Exploring nanobody substitutions against a YceI family protein

The target is a YceI family protein from Actinomycetota: MSIEAGTHKLGPSNGSLQVKTGKEGAAAKMGHNLVLGVNSWEATVEGGDSPSISLTADPESVEVISGEGGAKPLSDKDKGEIKKSITKKVLGGSQITFRSTSVEDNGAQMLAKGDLSIAGKSNSVSVPLSVSGGKISGSLSLSQKDFAIKQFSTMMGALKVSDQVEVVFEGQV

The starting binder is a nanobody, numbered sequentially rather than by an antibody scheme: DVQLQESGGGLVQAGGSLRLSCAASGSIDDFSLVGWWRQAPGKEREFVARIINGDDTKLADSVKGRFTISIDSAENTLALQMNRLKPEDTAVYYCFAFRFFEYWGQGTQVTVSS

A model of the two together, with the target as the first chain:
């Protein structure tokens, strides 16, 4: 329910940060649903009476963990090319950041509100959090359009990465 | 990096035949989909024919019965046999390949005179 008092440092050694992408369009069966991992990130979670959360992540540390679907499975070479496309064409060099403006218990779960910056654009978001057994976790559905990120499109528009992506976070507190 | 190069285009009289070929810099069998699209002046690029995983073939209704698509694995080429050509088949024909990213050839002109 509540976050234990004190400062909790989170990163890949005691947590995970993943992005899940979908596919859509007339040729969606040819595409893959991806799970991406973020391998370099740090979060600071302050517990107690005035809880707060901040996070930074290196967009260059995004890796393809897996891909489901498609007419052929992803190879390691495919994963490398996907990483290059994401880091060069989608995320750019801007650091990914989240800074909470409030973290409150709403009875059913905790809710972190704050500013999320991706690809140089910032938006206010609300992230439902679960805190149990020393673990903090959350997921957030994001619209790429809200961060001025164009949907990746191929096959003359018949296959696209879905605009909505899911960010999944967990860590030990 | 994948490169695709078309050949076999040209000028032909209506009722004639042409065979287009597309060479790939890597193995053509590594792609999940290979095919041909075409673009006439002032029109959008349109589907002509494709093969998925080497055995699932589809042709556009406008060319069915006249065109045949095939892979020659020994020559590492994708082919489009075009028979009974009509003036409306006049277009630039593009080789296309897909695995996770799409790749297009530069195109080859087919002109069918009446």
């Amino acid at each position: 329910m509540s976050i234990e008092a004190g400062t909790h440092k989170l990163g890949p050694s005691n947590g995970s940060l993943q992005v899940k992408t979908g596919k859509e369009g007339a040729a969606a069966k040819m595409g893959h649903n991806l799970v991406l991992g973020v391998n370099s990130w740090e979060a600071t979670v302050e517990g107690g009476d005035s809880p707060s959360i901040s996070l930074t992540a290196d967009p260059e540390s995004v890796e393809v963990i897996s891909g489901e679907g498609g007419a052929k499975p992803l190879s390691d070479k495919d994963k490398g090319e996907i990483k290059k496309s994401i880091t060069k064409k989608v995320l750019g060099g801007s650091q990914i950041t989240f800074r909470s403006t409030s973290v409150e218990d709403n009875g059913a779960q905790m809710l972190a509100k704050g500013d999320l910056s991706i690809a140089g654009k910032s938006n206010s978001v609300s992230v439902p959090l679960s805190v149990s057994g020393g673990k903090i976790s959350g997921s957030l559905s994001l619209s790429q359009k809200d961060f001025a990120i164009k949907q990746f499109s191929t096959m003359m528009g018949a296959l696209k990465v879905s605009d909505q992506v899911e960010v999944v976070f967990e860590g030990q507190v | 990096d994948v490169q695709l190069q078309e050949s076999g285009g040209g000028l032909v009289q209506a009722g004639g035949s042409l065979r287009l070929s597309c060479a790939a810099s890597g193995s053509i069998d590594d792609f999940s989909l290979v095919g041909w699209w075409r673009q006439a002046p002032g029109k959008e690029r349109e589907f002509v024919a494709r093969i998925i995983n080497g055995d699932d073939t589809k042709l556009a209704d406008s060319v069915k019965g006249r065109f045949t698509i095939s892979i020659d694995s020994a020559e590492n080429t994708l082919a489009l046999q075009m028979n009974r050509l009509k003036p409306e088949d006049t277009a630039v024909y593009y080789c296309f390949a897909f695995r996770f990213f799409e790749y297009w050839g530069q195109g080859t002109q087919v002109t069918v005179s009446s």

All structures and outcomes here are computational predictions, with no experiment to confirm them.

With the starting nanobody as the parent sequence, what does E102T do in its CDR3 loop?

Prediction: The modelled interaction gets weaker. Binder E102 rests against target T154 and hydrogen bonds to it and to the backbone of M155. Threonine keeps those bonds and adds a backbone hydrogen bond with T154, while binder W37 gains contact with target M156. Losing the packing against T154, or the negative charge, may outweigh these gains. E102 stays.

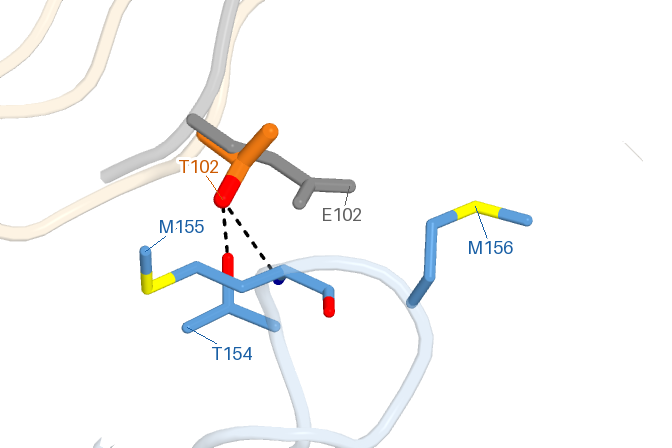
E102T beside target T154, M155 and M156, with the old side chain in gray, the new one in orange and target residues in blue. In every panel, a dashed line is a polar contact in that particular model; the discussion ignores those that don't recur across predictions.

What about an aromatic ring at the same position, E102Y?

Prediction: This substitution is predicted to destabilize the complex severely. The mutant cannot be placed reliably on the target, so its contacts are unknown. Tyrosine may be too bulky for the spot where glutamate meets target T154 and M155. The parent sequence is unchanged.

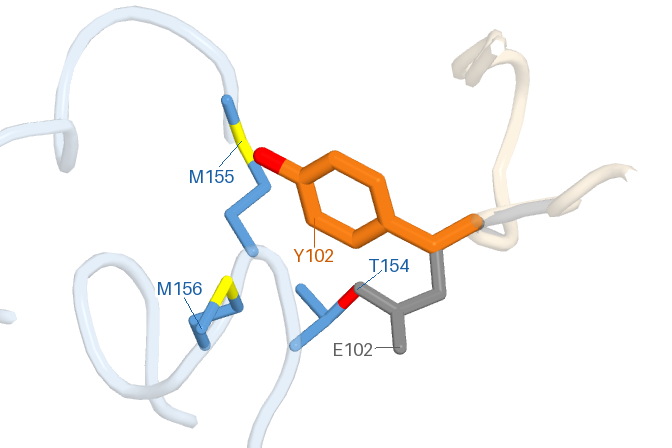
E102Y laid onto the earlier design's pose, near target T154, M155 and M156.

How does the complex respond to an extra methyl group in CDR1, through S32T?

Prediction: S32T is predicted to weaken binding. Serine lies against target K72, whereas threonine contacts M30 and A71 instead, and binder R99 stops packing against target D78. The branched side chain may unsettle the fit around the target loop that carries K72. Serine is retained.

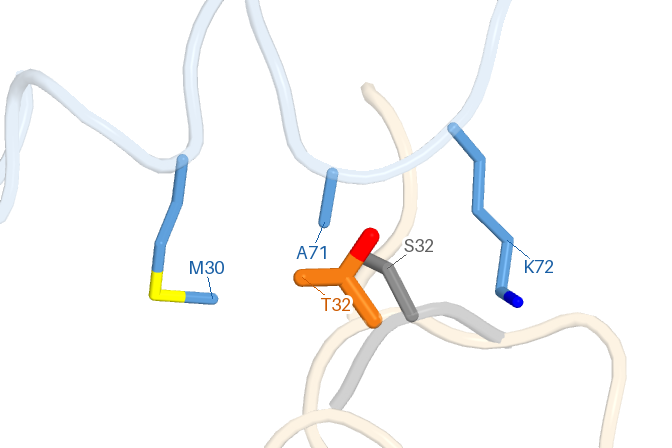
S32T with target M30, A71 and K72.

What follows from enlarging a CDR3 ring with F98W?

Prediction: The change is predicted to be roughly neutral. Both rings nestle among target M30, T154, M155 and L159, and tryptophan adds a hydrogen bond to T154. Binder E102 gives up T154 and bonds to the backbone of target M156, binder F100 trades target I82 for D78, and binder W37 reaches M156. Gains and losses appear to cancel, and F98 remains.

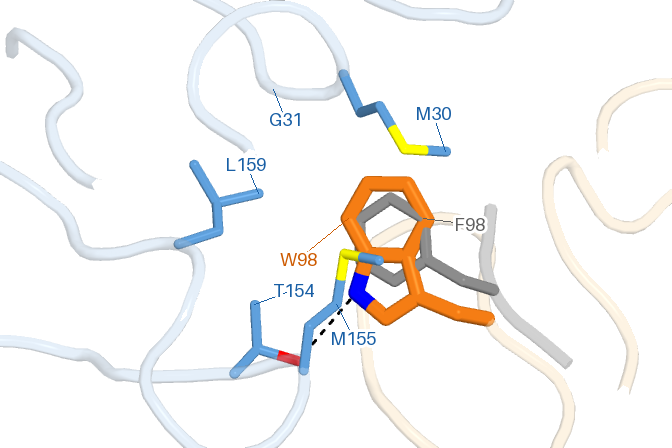
F98W among target M30, T154, M155 and L159.

How do the CDR3 substitutions F100Y and E102D fare together?

Prediction: The pair is predicted to stabilize the complex. Binder F100 contacts target H32, L34, L74 and I82, while Y100 sits against I82 and F152. The shorter D102 keeps the charge, the packing against target T154 and the bond to the M155 backbone, but loses the hydrogen bond to T154. Binder S32 also eases away from target K72. These contacts do not readily explain the gain, and neither substitution can be credited alone. This mutant becomes the parent sequence.

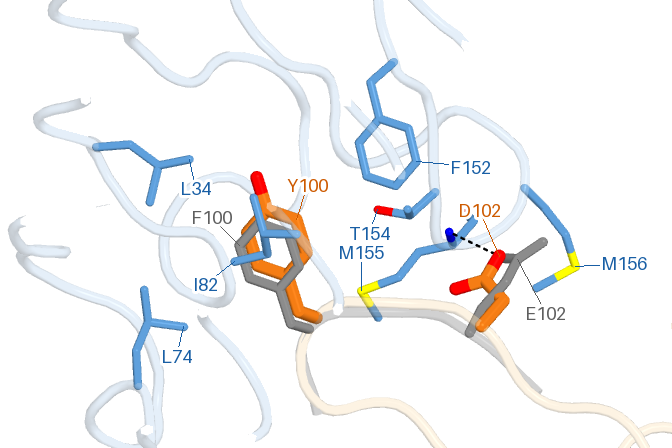
F100Y and E102D with target L34, L74, I82, F152, T154 and M155.

What happens when L33R in CDR1 is combined with F101Y in CDR3?

Prediction: The modelled interaction gets much weaker, and no dependable bound arrangement emerges. In the parent sequence, L33 touches target M30, and F101 lies against target F152 and the helix bearing E81, I82 and S85. A charge beside methionine or a hydroxyl in that packed site could be costly, but the effects cannot be separated. Both are discarded.

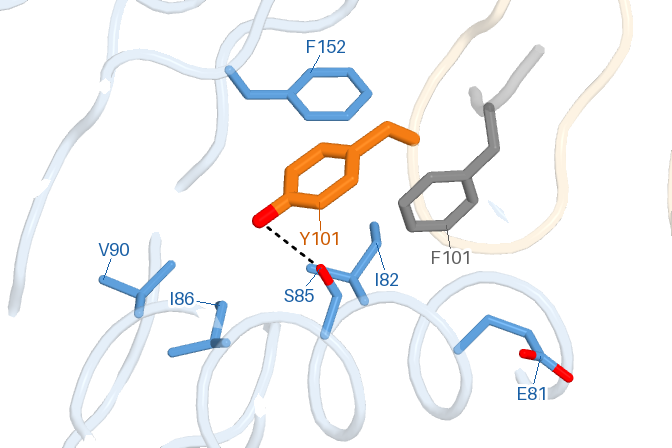
F101Y with target E81, I82, S85 and F152.

Does adding a hydroxyl near the start of CDR3, with F96Y, make a difference?

Prediction: F96Y is predicted to strengthen binding. In the current parent sequence F96 has no consistent contact with the target, and tyrosine only grazes target M155 and M156. A more polar ring may suit the edge of the interface, though such light contact leaves the cause uncertain. Y96 is carried forward with Y100 and D102.

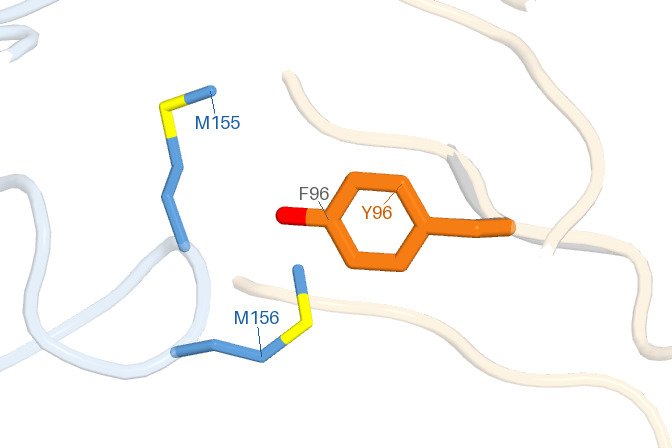
F96Y near target M155 and M156.

What is the effect of shortening a CDR2 side chain with I52V while enlarging a CDR3 ring with F101W?

Prediction: The combination is predicted to be deleterious. Binder I52 leans on target M30, but valine loses that contact and only brushes A71. W101 keeps target E81, S85 and F152 but loses I82, and neighboring binder Y100 shifts from target F152 to L74. Poorer hydrophobic fit at either site could be responsible. The parent sequence stands.

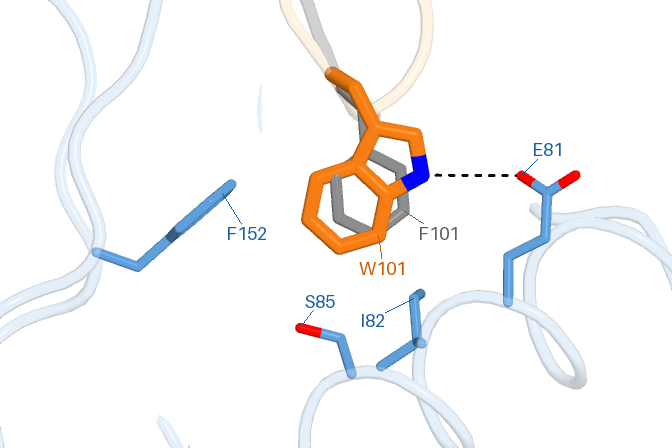
F101W with target E81, I82, S85 and F152.

What if Y96R and R99S move the arginine within CDR3?

Prediction: This mutant is predicted to destabilize the complex. R96, like tyrosine, only skims target M155 and M156. Binder R99 lies along target K72 and D78, bonds to the backbone of P73 and forms a salt bridge with D78, whereas serine offers just a hydrogen bond to D78. Binder D1, V2 and D29 pick up target E81, K77 and K72, respectively, but W37, I52 and F98 lose their packing against target M156, M30 and T154. The missing salt bridge and packing are plausible causes. Neither substitution is kept.

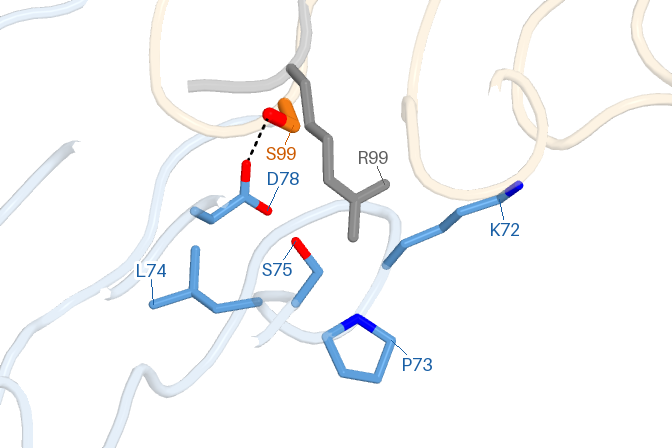
R99S with target K72, P73 and D78.

How does CDR3 respond to the adjacent substitutions R99W and Y100D?

Prediction: Together they are predicted to weaken binding greatly. W99 touches target K72, S75 and D78 and hydrogen bonds to D78, but the salt bridge and the bond to P73 are gone. D100 exchanges the tyrosine's contacts with target I82 and F152 for packing and a hydrogen bond with H32, and brings a negative charge close to D78. Repulsion and lost hydrophobic contact probably outweigh new backbone hydrogen bonds from binder D29 and F31 to target K72. The mutant is set aside.

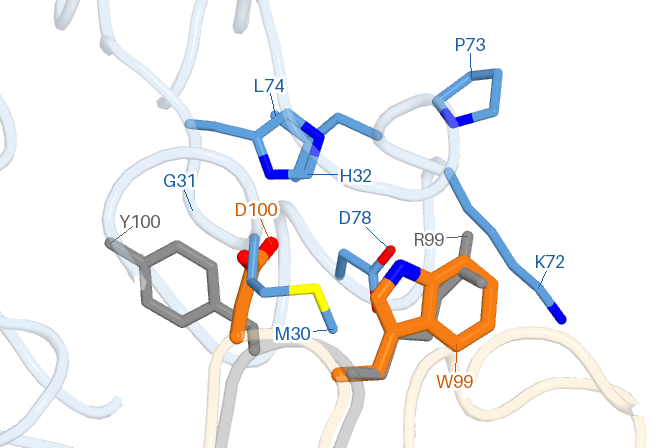
R99W and Y100D with target H32, K72, P73 and D78.

What comes of replacing a CDR1 ring with an aliphatic side chain, F31L?

Prediction: The modelled interaction stays about the same. Either residue makes only glancing contact with target K72, which suggests that this side chain contributes little to the interface. The parent sequence keeps F31.

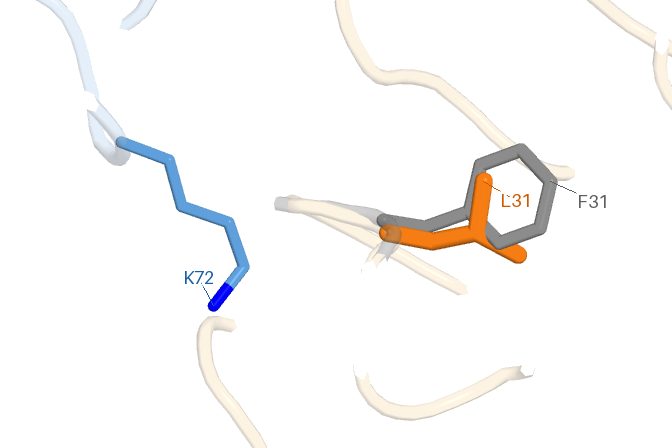
F31L near target K72.

What does D102Q, a longer and uncharged side chain, do in CDR3?

Prediction: D102Q is predicted to be deleterious. Glutamine preserves the contact with target T154 and the bond to the M155 backbone, and even adds a bond to the M156 backbone, so the contacts do not explain the result. Since threonine, tyrosine and glutamine all fall short of an acidic residue here, the negative charge may matter. D102 stays.

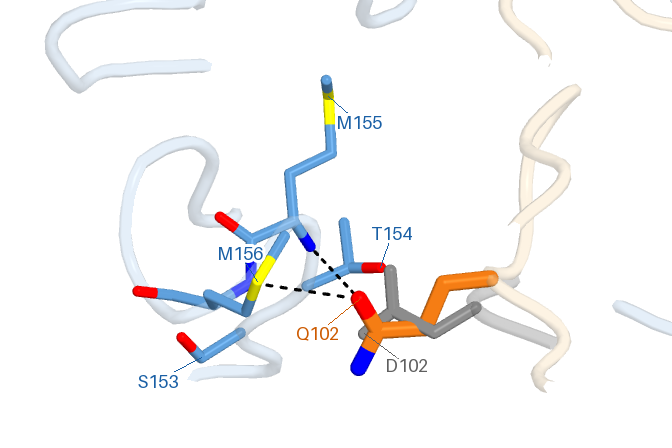
D102Q with target S153, T154, M155 and M156.

How do two amides, L33Q in CDR1 and F98N in CDR3, affect the complex?

Prediction: They are predicted to destabilize it sharply, leaving no trustworthy model of the bound mutant. Binder L33 and F98 both cover target M30 in the parent sequence, and F98 also reaches T154, M155 and L159. Polar amides are probably poor partners for this largely nonpolar patch, although the share of each is unknown. Both are dropped.

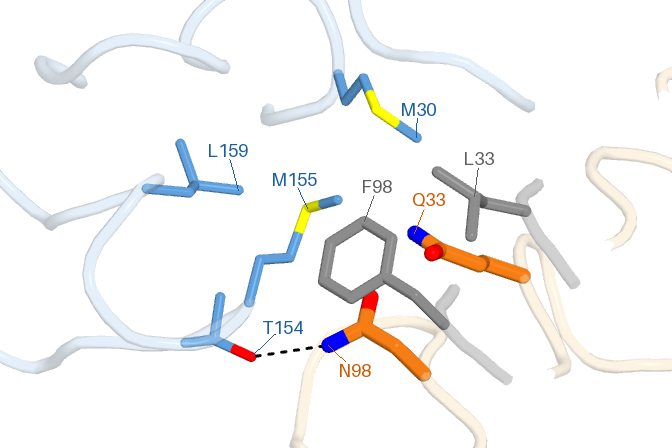
L33Q and F98N with target M30, T154, M155 and L159.

What results from pairing S32Y in CDR1 with R99G in CDR3?

Prediction: The modelled interaction becomes far weaker, and the mutant's position on the target is uncertain. Binder S32 only lightly meets target M30, A71 and K72, and tyrosine may crowd that space. Glycine removes the side chain that pairs with target D78 and may also loosen CDR3. The parent sequence is retained.

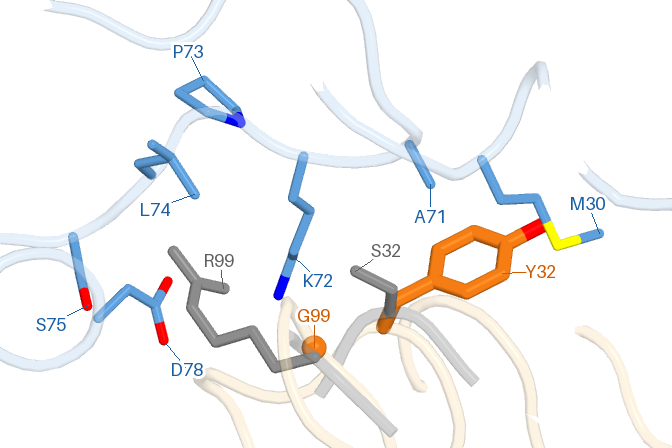
S32Y and R99G with target M30, A71, K72, P73 and D78.

What happens when Y100R puts another positive charge in CDR3?

Prediction: This substitution is predicted to be strongly deleterious. Tyrosine contacts target I82 and F152, while arginine keeps only I82. This hydrophobic site probably prefers an aromatic ring and offers little compensation for burying a charge, in keeping with the mutant that carries Y100D. Y100 remains.

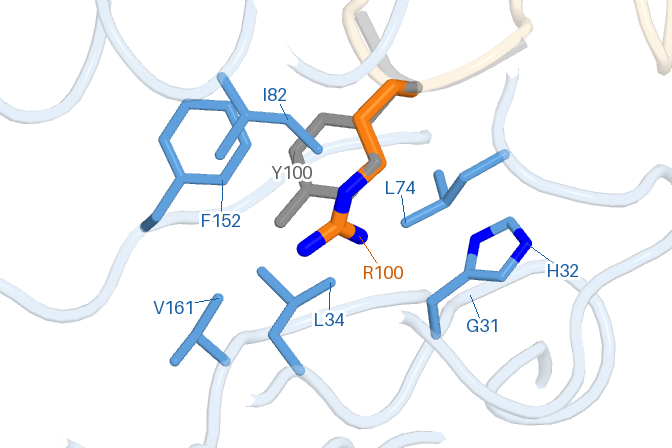
Y100R among target H32, L34, L74, I82 and F152.

How do S32A in CDR1 and R99K in CDR3 behave together?

Prediction: They are predicted to strengthen binding. Alanine, like serine, just brushes target M30, A71 and K72. Lysine preserves the arginine's packing against target K72 and D78, its bond to the P73 backbone and its salt bridge with D78. Elsewhere, binder D29 gains a backbone hydrogen bond to target K72, and Y100 gains contact with target L74. The slightly smaller side chains may let the loops settle more closely, though neither is tested alone. Both are kept.

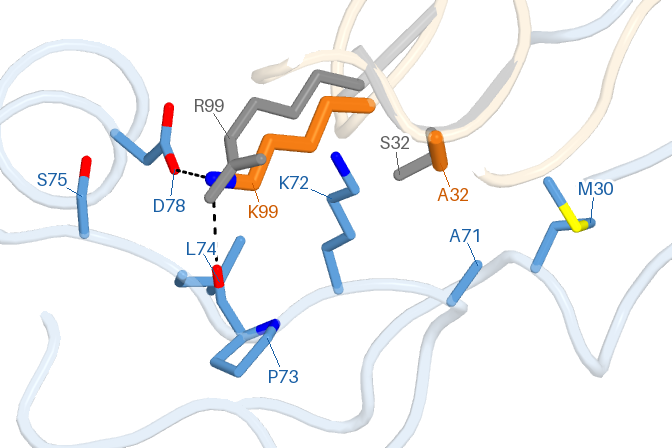
S32A and R99K with target M30, A71, K72, P73 and D78.

The best design overall carries S32A, F96Y, R99K, F100Y and E102D. Its interface is modelled with confidence, and it is predicted to form a much more stable complex than the starting nanobody.

Final sequence: DVQLQESGGGLVQAGGSLRLSCAASGSIDDFALVGWWRQAPGKEREFVARIINGDDTKLADSVKGRFTISIDSAENTLALQMNRLKPEDTAVYYCYAFKYFDYWGQGTQVTVSS

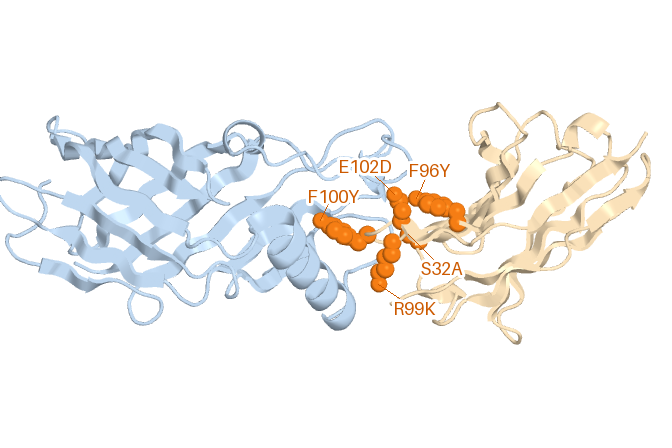
The final complex, with the target in pale blue, the binder in pale orange and side chains that differ from the start as orange spheres.

Against this target, the predictions favor an aromatic CDR3 spread over two largely hydrophobic patches. Binder F98, for which tryptophan does about as well, covers target M30, T154, M155 and L159. Around it, binder L33 and I52 meet target M30, and binder W37, Y96 and W104 meet target M156, with tyrosine preferred to phenylalanine at 96. At the other patch, binder Y100 sits among target L34, L74, I82 and F152, and binder F101 rests on the target helix and F152.

They also favor a positive side chain at binder position 99 to pair with target D78, an acidic one at 102 beside target T154 and M155, and a small, unbranched one at 32, near where the CDR1 backbone bonds to target K72. They disfavor a charge at 100, an uncharged residue at 102 and added bulk at 32. Polar replacements at 33 and 98, larger rings at 101 and loss of the charge at 99 also look worth avoiding, though that evidence comes only from paired substitutions.